The surface this nanobody covered on its target, a TonB C-terminal domain-containing protein from Marinobacter similis, consisted of a helix, the edge of the neighbouring strand and a short helical stretch nearby. All structures and binding changes here came from computation, and none was measured.

Target: MASKAQQQSTGRASQERAGGTRGDAKSYFAKLMAWLHQHKDYPPELKKEKVQGVVVIKFSINQRGEVISASIKTGSGHASLDQAALDMLERANPVPPIPEAMARERLTLAIPVEYSLITR

Starting nanobody: QVQLQESGGGLVQAGGSLRLSCAASGYNVSTYTMGWYRQAPGKEREFVAAISRGGLTFYADSVKGRFTISRDNAKNTVYLQMNSLKPEDTAVYYCAAVDTRRKYKIYWGQGTQVTVSS

Predicted structure:
């Protein structure tokens, strides 16, 4: 099952900025989550075997949206799901570029990738 | 038919380095995601590093900055360079070849022991 595109994976407090750039960050993160969702597949064989879990991936991007580093922050307990999440990130690379309004050369993001049979 | 042969394990003092090798046969390492996992006694096997078909590298947080995965297509071999080793890195290290197209089937090597003494 695909996860919802609007599901927020990071806390807003960790991204607080002074001034008017907060709206730009929220809009970018929504776009990024939608982009990642488009590249997420629940492997049919794992779904058939009812293998579920959450993989927390941590990755950094440059201004052009290219992934420059990546890691598994928290594995799902299932190597095959962990690998499915890494494959999703590779297929999604490059992600949408960082908007100039955010004034960032790099972003580091921690994103939970959910594989669950209890979804729409 | 996929076979993976690890080598390069051993005993090293904390702060030292080792390079693990994984020679593959029955397929080309460039066509699948290749990875390294490790298992310490009494613990679950855990992810260490992976290199995708496109060359993107992934690391566990605990080894990021100390370990480097690389691939040599001409030798059909994947490497794990392990620097600044800690006693916590002591484990059996397994090479993995991952079919990411449909099944996410993982082909495992037999493992190579890495022991880091304090």
């Amino acid at each position: 099952m695909a996860s919802k595109a609007q599901q927020q994976s990071t806390g807003r407090a960790s991204q607080e900025r002074a001034g008017g750039t907060r709206g730009d960050a929220k809009s970018y993160f929504a776009k990024l989550m939608a982009w990642l969702h488009q590249h997420k597949d629940y492997p049919p064989e794992l779904k058939k075997e009812k293998v579920q879990g959450v993989v927390v991936i941590k990755f950094s991007i440059n201004q052009r949206g290219e992934v420059i580093s990546a890691s598994i922050k928290t594995g799902s307990g299932h190597a095959s799901l962990d690998q499915a999440a890494l494959d999703m990130l590779e297929r999604a690379n490059p992600v949408p570029p960082i908007p100039e309004a955010m004034a960032r050369e790099r972003l580091t993001l921690a994103i939970p990738v959910e594989y669950s049979l209890i979804t729409r | 038919q996929v076979q993976l042969q690890e080598s390069g394990g051993g005993l090293v003092q904390a702060g030292g380095s080792l390079r693990l090798s994984c020679a593959a046969s029955g397929y080309n390492v460039s066509t699948y995601t290749m990875g390294w996992y490790r298992q310490a006694p009494g613990k679950e096997r855990e992810f260490v590093a992976a290199i995708s078909r496109g060359g993107l590298t992934f690391y566990a947080d605990s080894v990021k900055g100390r370990f480097t995965i690389s691939r040599d297509n001409a030798k059909n071999t994947v490497y794990l360079q392990m620097n600044s080793l800690k006693p916590e890195d002591t484990a059996v290290y397994y090479c993995a070849a991952v079919d990411t197209r449909r099944k996410y089937k993982i082909y495992w090597g037999q493992g190579t022991q890495v022991t880091v003494s304090s």

Numbering runs sequentially along each chain, without an antibody scheme. Each design was built on and compared with the best so far, which I call the template.

The first design was Y59N+Y104K. The binder's Tyr59 paired its backbone with target Ala70 and Ile72, while its Tyr104 lay against target Pro43, Ser80, Gln83, Ala84 and Asp87, hydrogen bonding to Ser80 and Asp87. The pair was predicted to reduce affinity sharply. Asn59 kept only the Ile72 pairing, and Lys104 merely grazed target Glu45. Losing the tyrosine's broad footprint was the likelier cause, though neither substitution was tried alone.

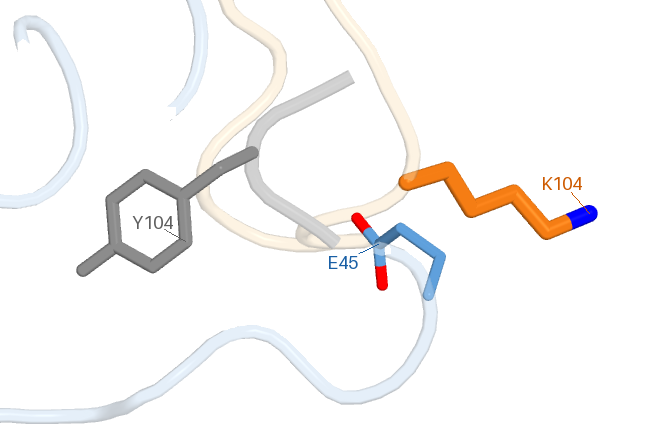
Y104K near target Glu45, with the old binder overlaid on the new pose; the old side chain is gray, the new one orange and target residues blue. Here and below, any dashes link polar atoms that lie close in one sampled model; a bond that most other predictions lack is treated as absent in the text.

L56P+Y59W replaced the CDR2 leucine resting on target Val67 and Glu90, along with the strand-pairing tyrosine. Swapped into the template, it severely impaired predicted binding. No reliable pose emerged, so contacts could not explain this, although proline might have distorted the loop.

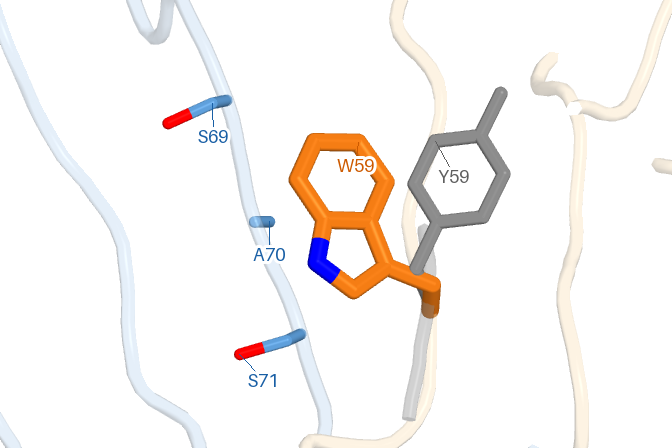
Y59W beside target Ser69, Ala70 and Ser71.

L56N changed only that leucine, the partner of target Val67 and Glu90. Binding-wise, the variant was predicted to be impaired. Asn56 hydrogen bonded to Glu90 but left Val67, and the binder's Gly54 lost its backbone bond to Glu90. A polar contact apparently could not replace the hydrophobic packing.

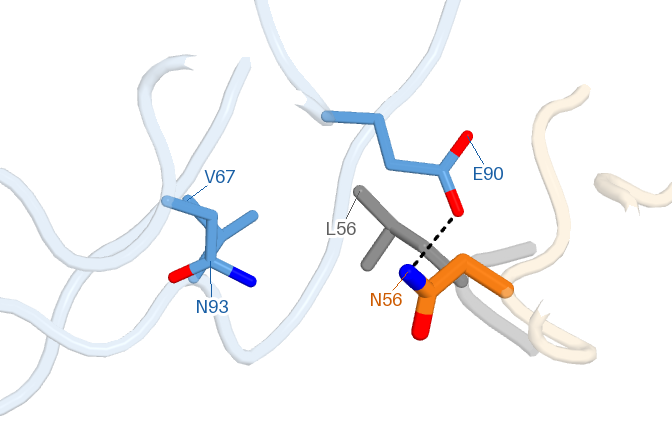
L56N with target Val67, Glu90 and Asn93.

In T33W+S52H+I106Y, the binder's Thr33 had brushed target Gln83, Ser52 had hydrogen bonded to target Glu90, and Ile106 had sat on target Ala79. On this prediction, the trio would make binding much weaker. The complex could not be modelled with confidence. All three side chains grew, so crowding was plausible, but no one of them could be blamed.

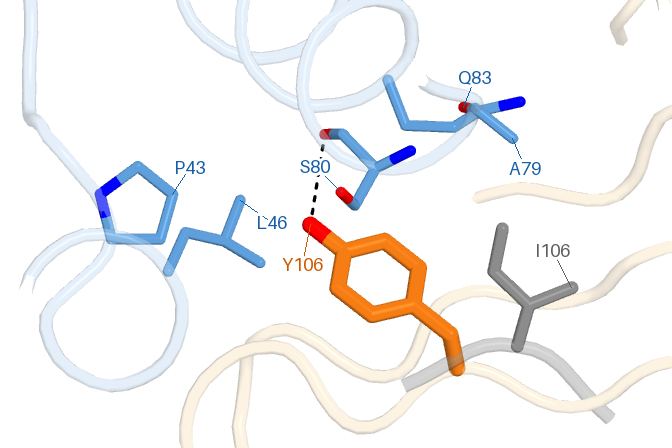
I106Y among target Pro43, Leu46, Ala79, Ser80 and Gln83.

A50M+F58L altered an alanine just within reach of target Gln83 and Leu86, and a phenylalanine packed against target Ala70, Leu86 and Leu89. As a variant of the template, it was predicted to be a far weaker binder. Its placement was too uncertain to show which substitution mattered.

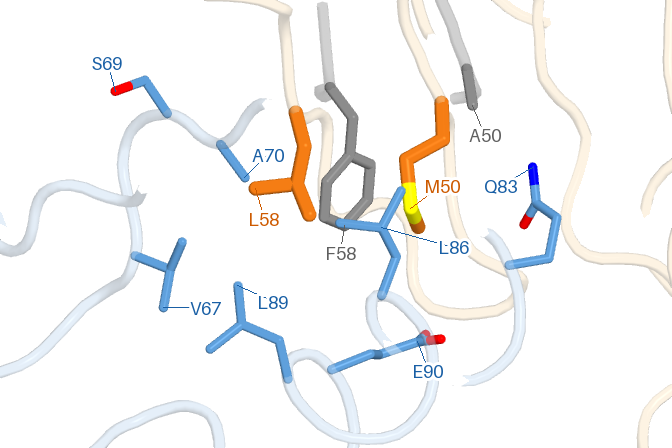
A50M+F58L with target Ala70, Gln83, Leu86, Leu89 and nearby residues.

Consider F58L alone, which replaced the ring lying on target Ala70, Leu86 and Leu89. It worsened predicted binding drastically. Again there was no trustworthy pose, but this substitution was now shown to suffice. Leucine, though hydrophobic, was probably too small and the wrong shape to span the patch between strand and helix.

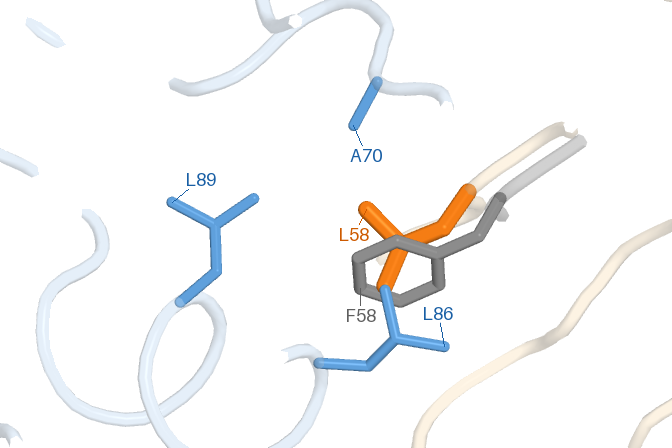
F58L facing target Ala70, Leu86 and Leu89.

G54H added a side chain where the binder's backbone had hydrogen bonded to target Glu90. It was predicted to leave affinity about the same. His54 leaned on Glu90 in place of that bond, perhaps an even trade, and the template stayed as it was.

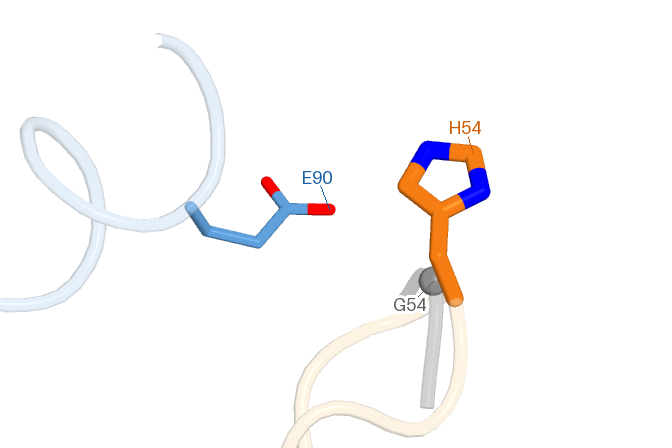
G54H next to target Glu90.

I106P replaced the CDR3 isoleucine covering target Ala79. In the template, it impaired computed binding. Pro106 made no lasting contact, and the binder's Tyr104 lost its bond to target Ser80 and its packing on Gln83. Proline seemed to have unsettled the loop as well as uncovering Ala79.

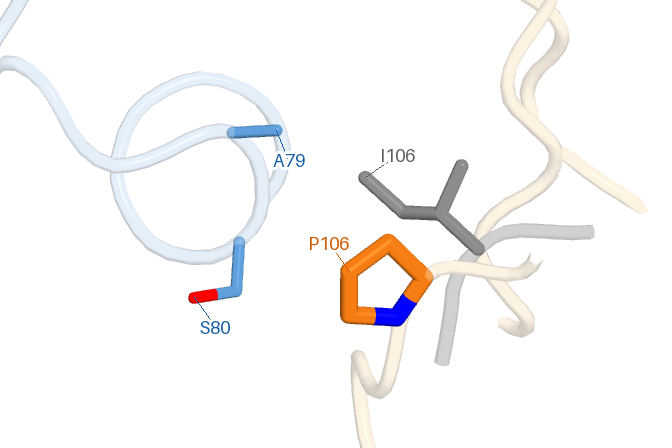
I106P near target Ala79 and Ser80.

G55D+L56A+F58L changed a glycine at the fringe of target Glu90, the leucine on Val67 and Glu90, and the phenylalanine on Ala70, Leu86 and Leu89. Predicted binding was badly impaired, and no dependable pose was found. F58L could account for that by itself, leaving the other two effects unknown.

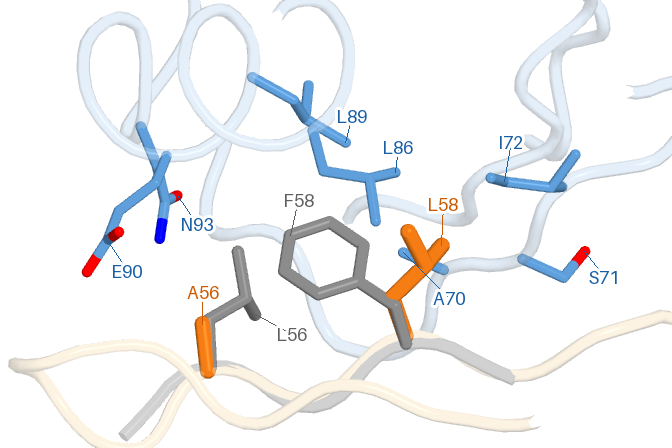
L56A and F58L overlaid on the earlier design's pose, with target residues including Ala70, Leu86, Leu89 and Glu90.

A50P altered the alanine that lightly touched target Gln83 and Leu86. By the prediction, it would make binding much weaker. Pro50 did pack against Leu86, so the contacts did not explain the loss. Proline lacks a backbone NH and may have disrupted the nanobody strand leading into CDR2.

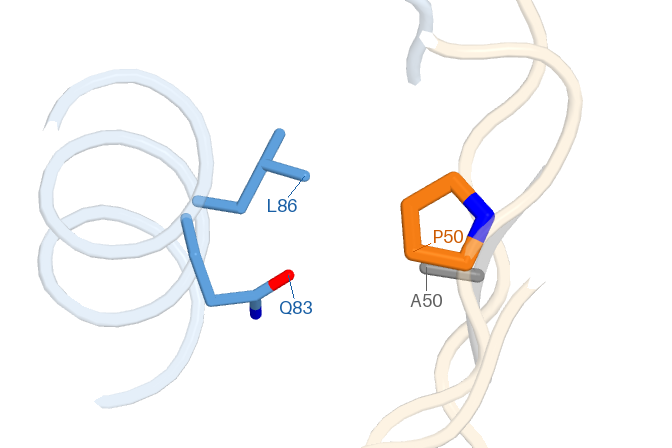
A50P beside target Gln83 and Leu86.

S52L+G54R replaced two residues that hydrogen bonded to target Glu90, the serine and the glycine. This variant was predicted to be a stronger binder and became the template. Leu52 packed on target Leu86 and Glu90, Arg54 lay against Glu90 while keeping the backbone bond, and the binder's Gly55 and Leu56 gained backbone bonds to Glu90 too. The loop appeared to close more snugly around the glutamate, although the credit could not be divided between the substitutions.

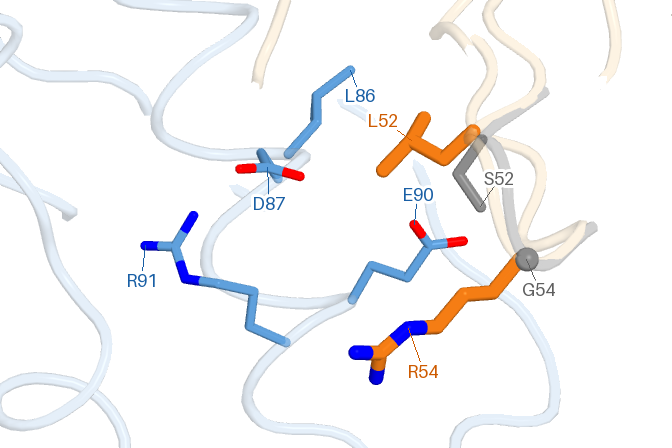
S52L+G54R with target Leu86, Asp87, Glu90 and Arg91.

Next consider K103G, which removed a CDR3 lysine that packed against target Glu45 and formed a salt bridge with it. It improved predicted binding and was carried forward. Gly103 only skimmed target Pro43, Glu45, Leu46 and Ser80, so contacts offered no explanation. Possibly an exposed salt bridge was worth little, and glycine let the loop settle more easily.

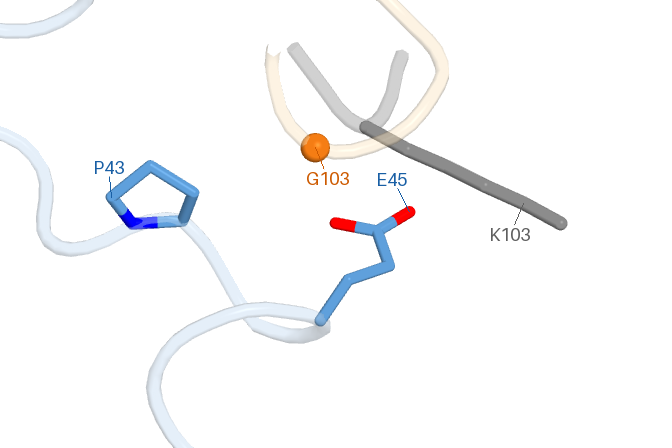
K103G near target Pro43 and Glu45.

T33S+I106V trimmed the threonine near target Gln83 and the isoleucine on target Ala79. Against the new template, it was predicted to reduce affinity. Ser33 hydrogen bonded to target Asp87, and Val106 touched Ala79 and Ser80, but the binder's Tyr37 and Tyr104 lost their bonds to target Gln83 and Ser80, respectively. Those losses may have outweighed the gains.

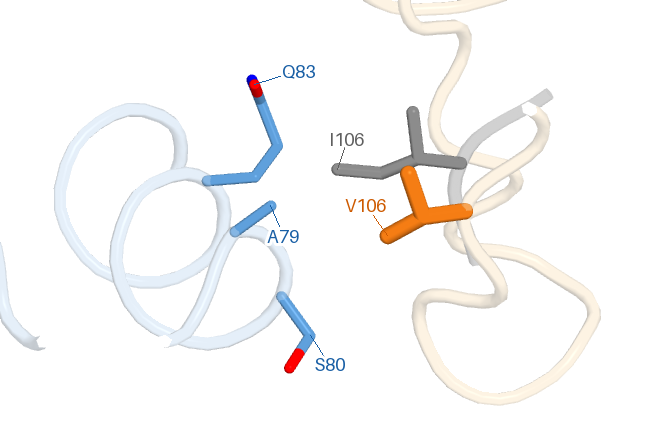
I106V with target Ala79, Ser80 and Gln83.

F58L+I106D replaced the phenylalanine, now touching target Ala70, Ser71, Leu86 and Leu89, and the isoleucine on Ala79. Swapped in, it greatly impaired modelled binding. Leu58 reached only Ala70 and Leu86, Asp106 hardly met the target, and the binder's Gly55 and Leu56 lost their bonds to Glu90. This fitted the idea that the ring helped seat CDR2, though a charge beside Ala79 may also have cost something.

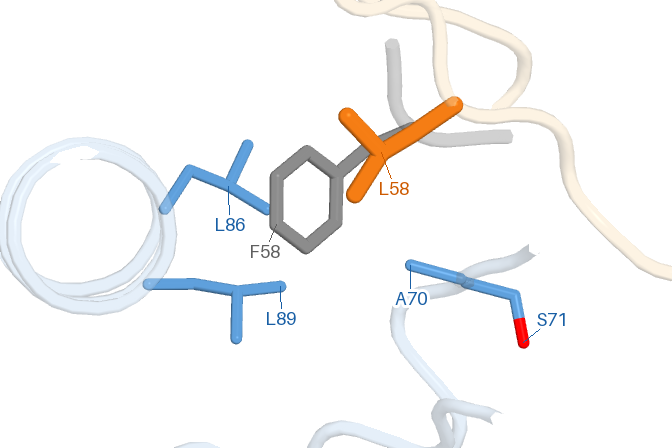
F58L against target Ala70, Ser71, Leu86 and Leu89.

L52N+F58L changed the leucine on target Leu86 and Glu90 together with that same phenylalanine. Binding-wise, the variant was predicted to be heavily impaired. Asn52 hydrogen bonded to Glu90 but left Leu86, Leu58 made only glancing contact, and the binder's Arg54 and Gly55 lost their bonds to Glu90. Thinner cover over Leu86 was a likely reason, but F58L obscured the asparagine's own effect.

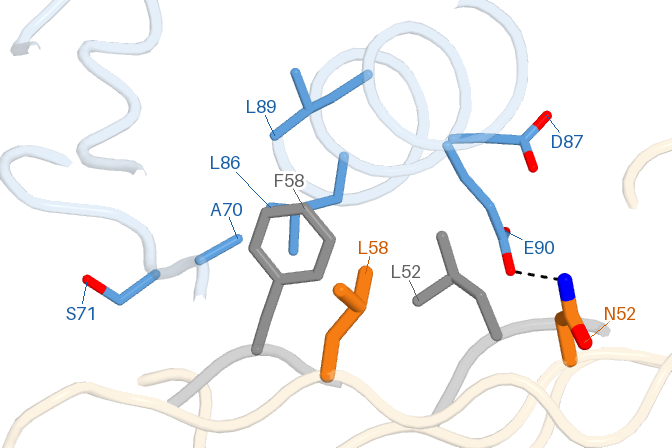
L52N+F58L with target residues including Ala70, Leu86, Leu89 and Glu90.

R53P+T57I+T100R altered three residues then in marginal contact: Arg53 near target Asp87 and Glu90, Thr57 near target Ala70, and Thr100 near Asp87. On this prediction, they would make binding stronger, and the design became the template. Pro53 and Ile57 stayed peripheral, while Arg100 formed a salt bridge with Asp87. That charge pair was the most visible explanation, though it was never isolated and proline might also have stiffened CDR2.

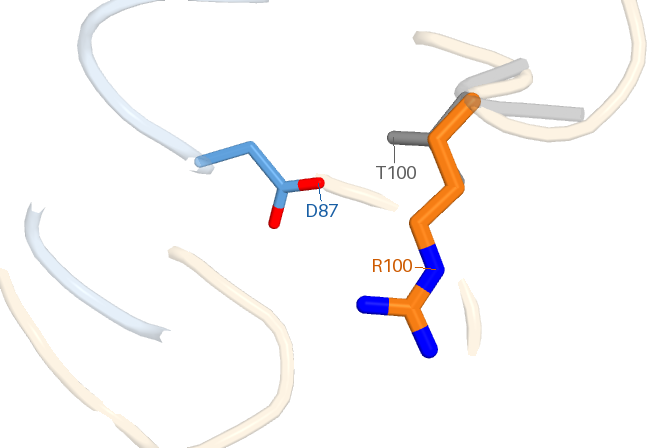
T100R with target Asp87.

The best design overall thus carried S52L+R53P+G54R+T57I+T100R+K103G. It was predicted to bind far better than the start, with a confidently modelled interface.

Final nanobody: QVQLQESGGGLVQAGGSLRLSCAASGYNVSTYTMGWYRQAPGKEREFVAAILPRGLIFYADSVKGRFTISRDNAKNTVYLQMNSLKPEDTAVYYCAAVDRRRGYKIYWGQGTQVTVSS

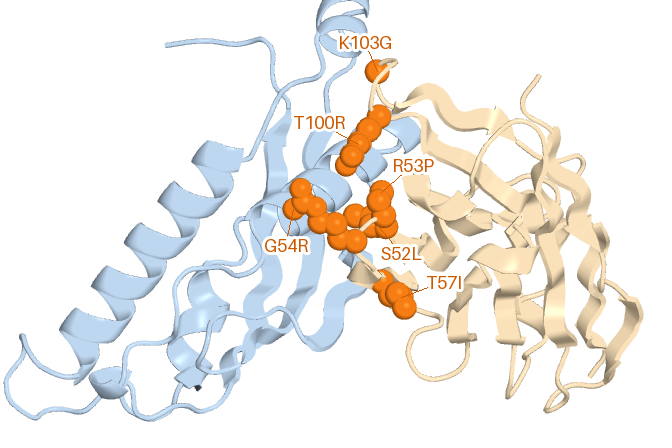
The final complex, with the target pale blue, the binder pale orange and side chains that differ from the start as orange spheres.

For this target, the predictions favored hydrophobic cover over its Val67, Ala70, Leu86 and Leu89, supplied by the binder's aromatic Phe58 and by Leu56, with Leu52 alongside. They favored a CDR2 backbone that paired with target Ala70 and Ile72 through Tyr59 and surrounded target Glu90 with hydrogen bonds from positions 54 to 56. The framework's Tyr37, Phe47 and Asp61 added contacts but were never varied.

In CDR3, the favored arrangement kept Tyr104 along the target helix and Ile106 on target Ala79, with glycine at 103 and, less certainly, arginine at 100 facing target Asp87. The predictions argued against leucine at 58, asparagine at 56 and proline at 50 or 106, and in general against giving up hydrophobic packing for an extra polar contact.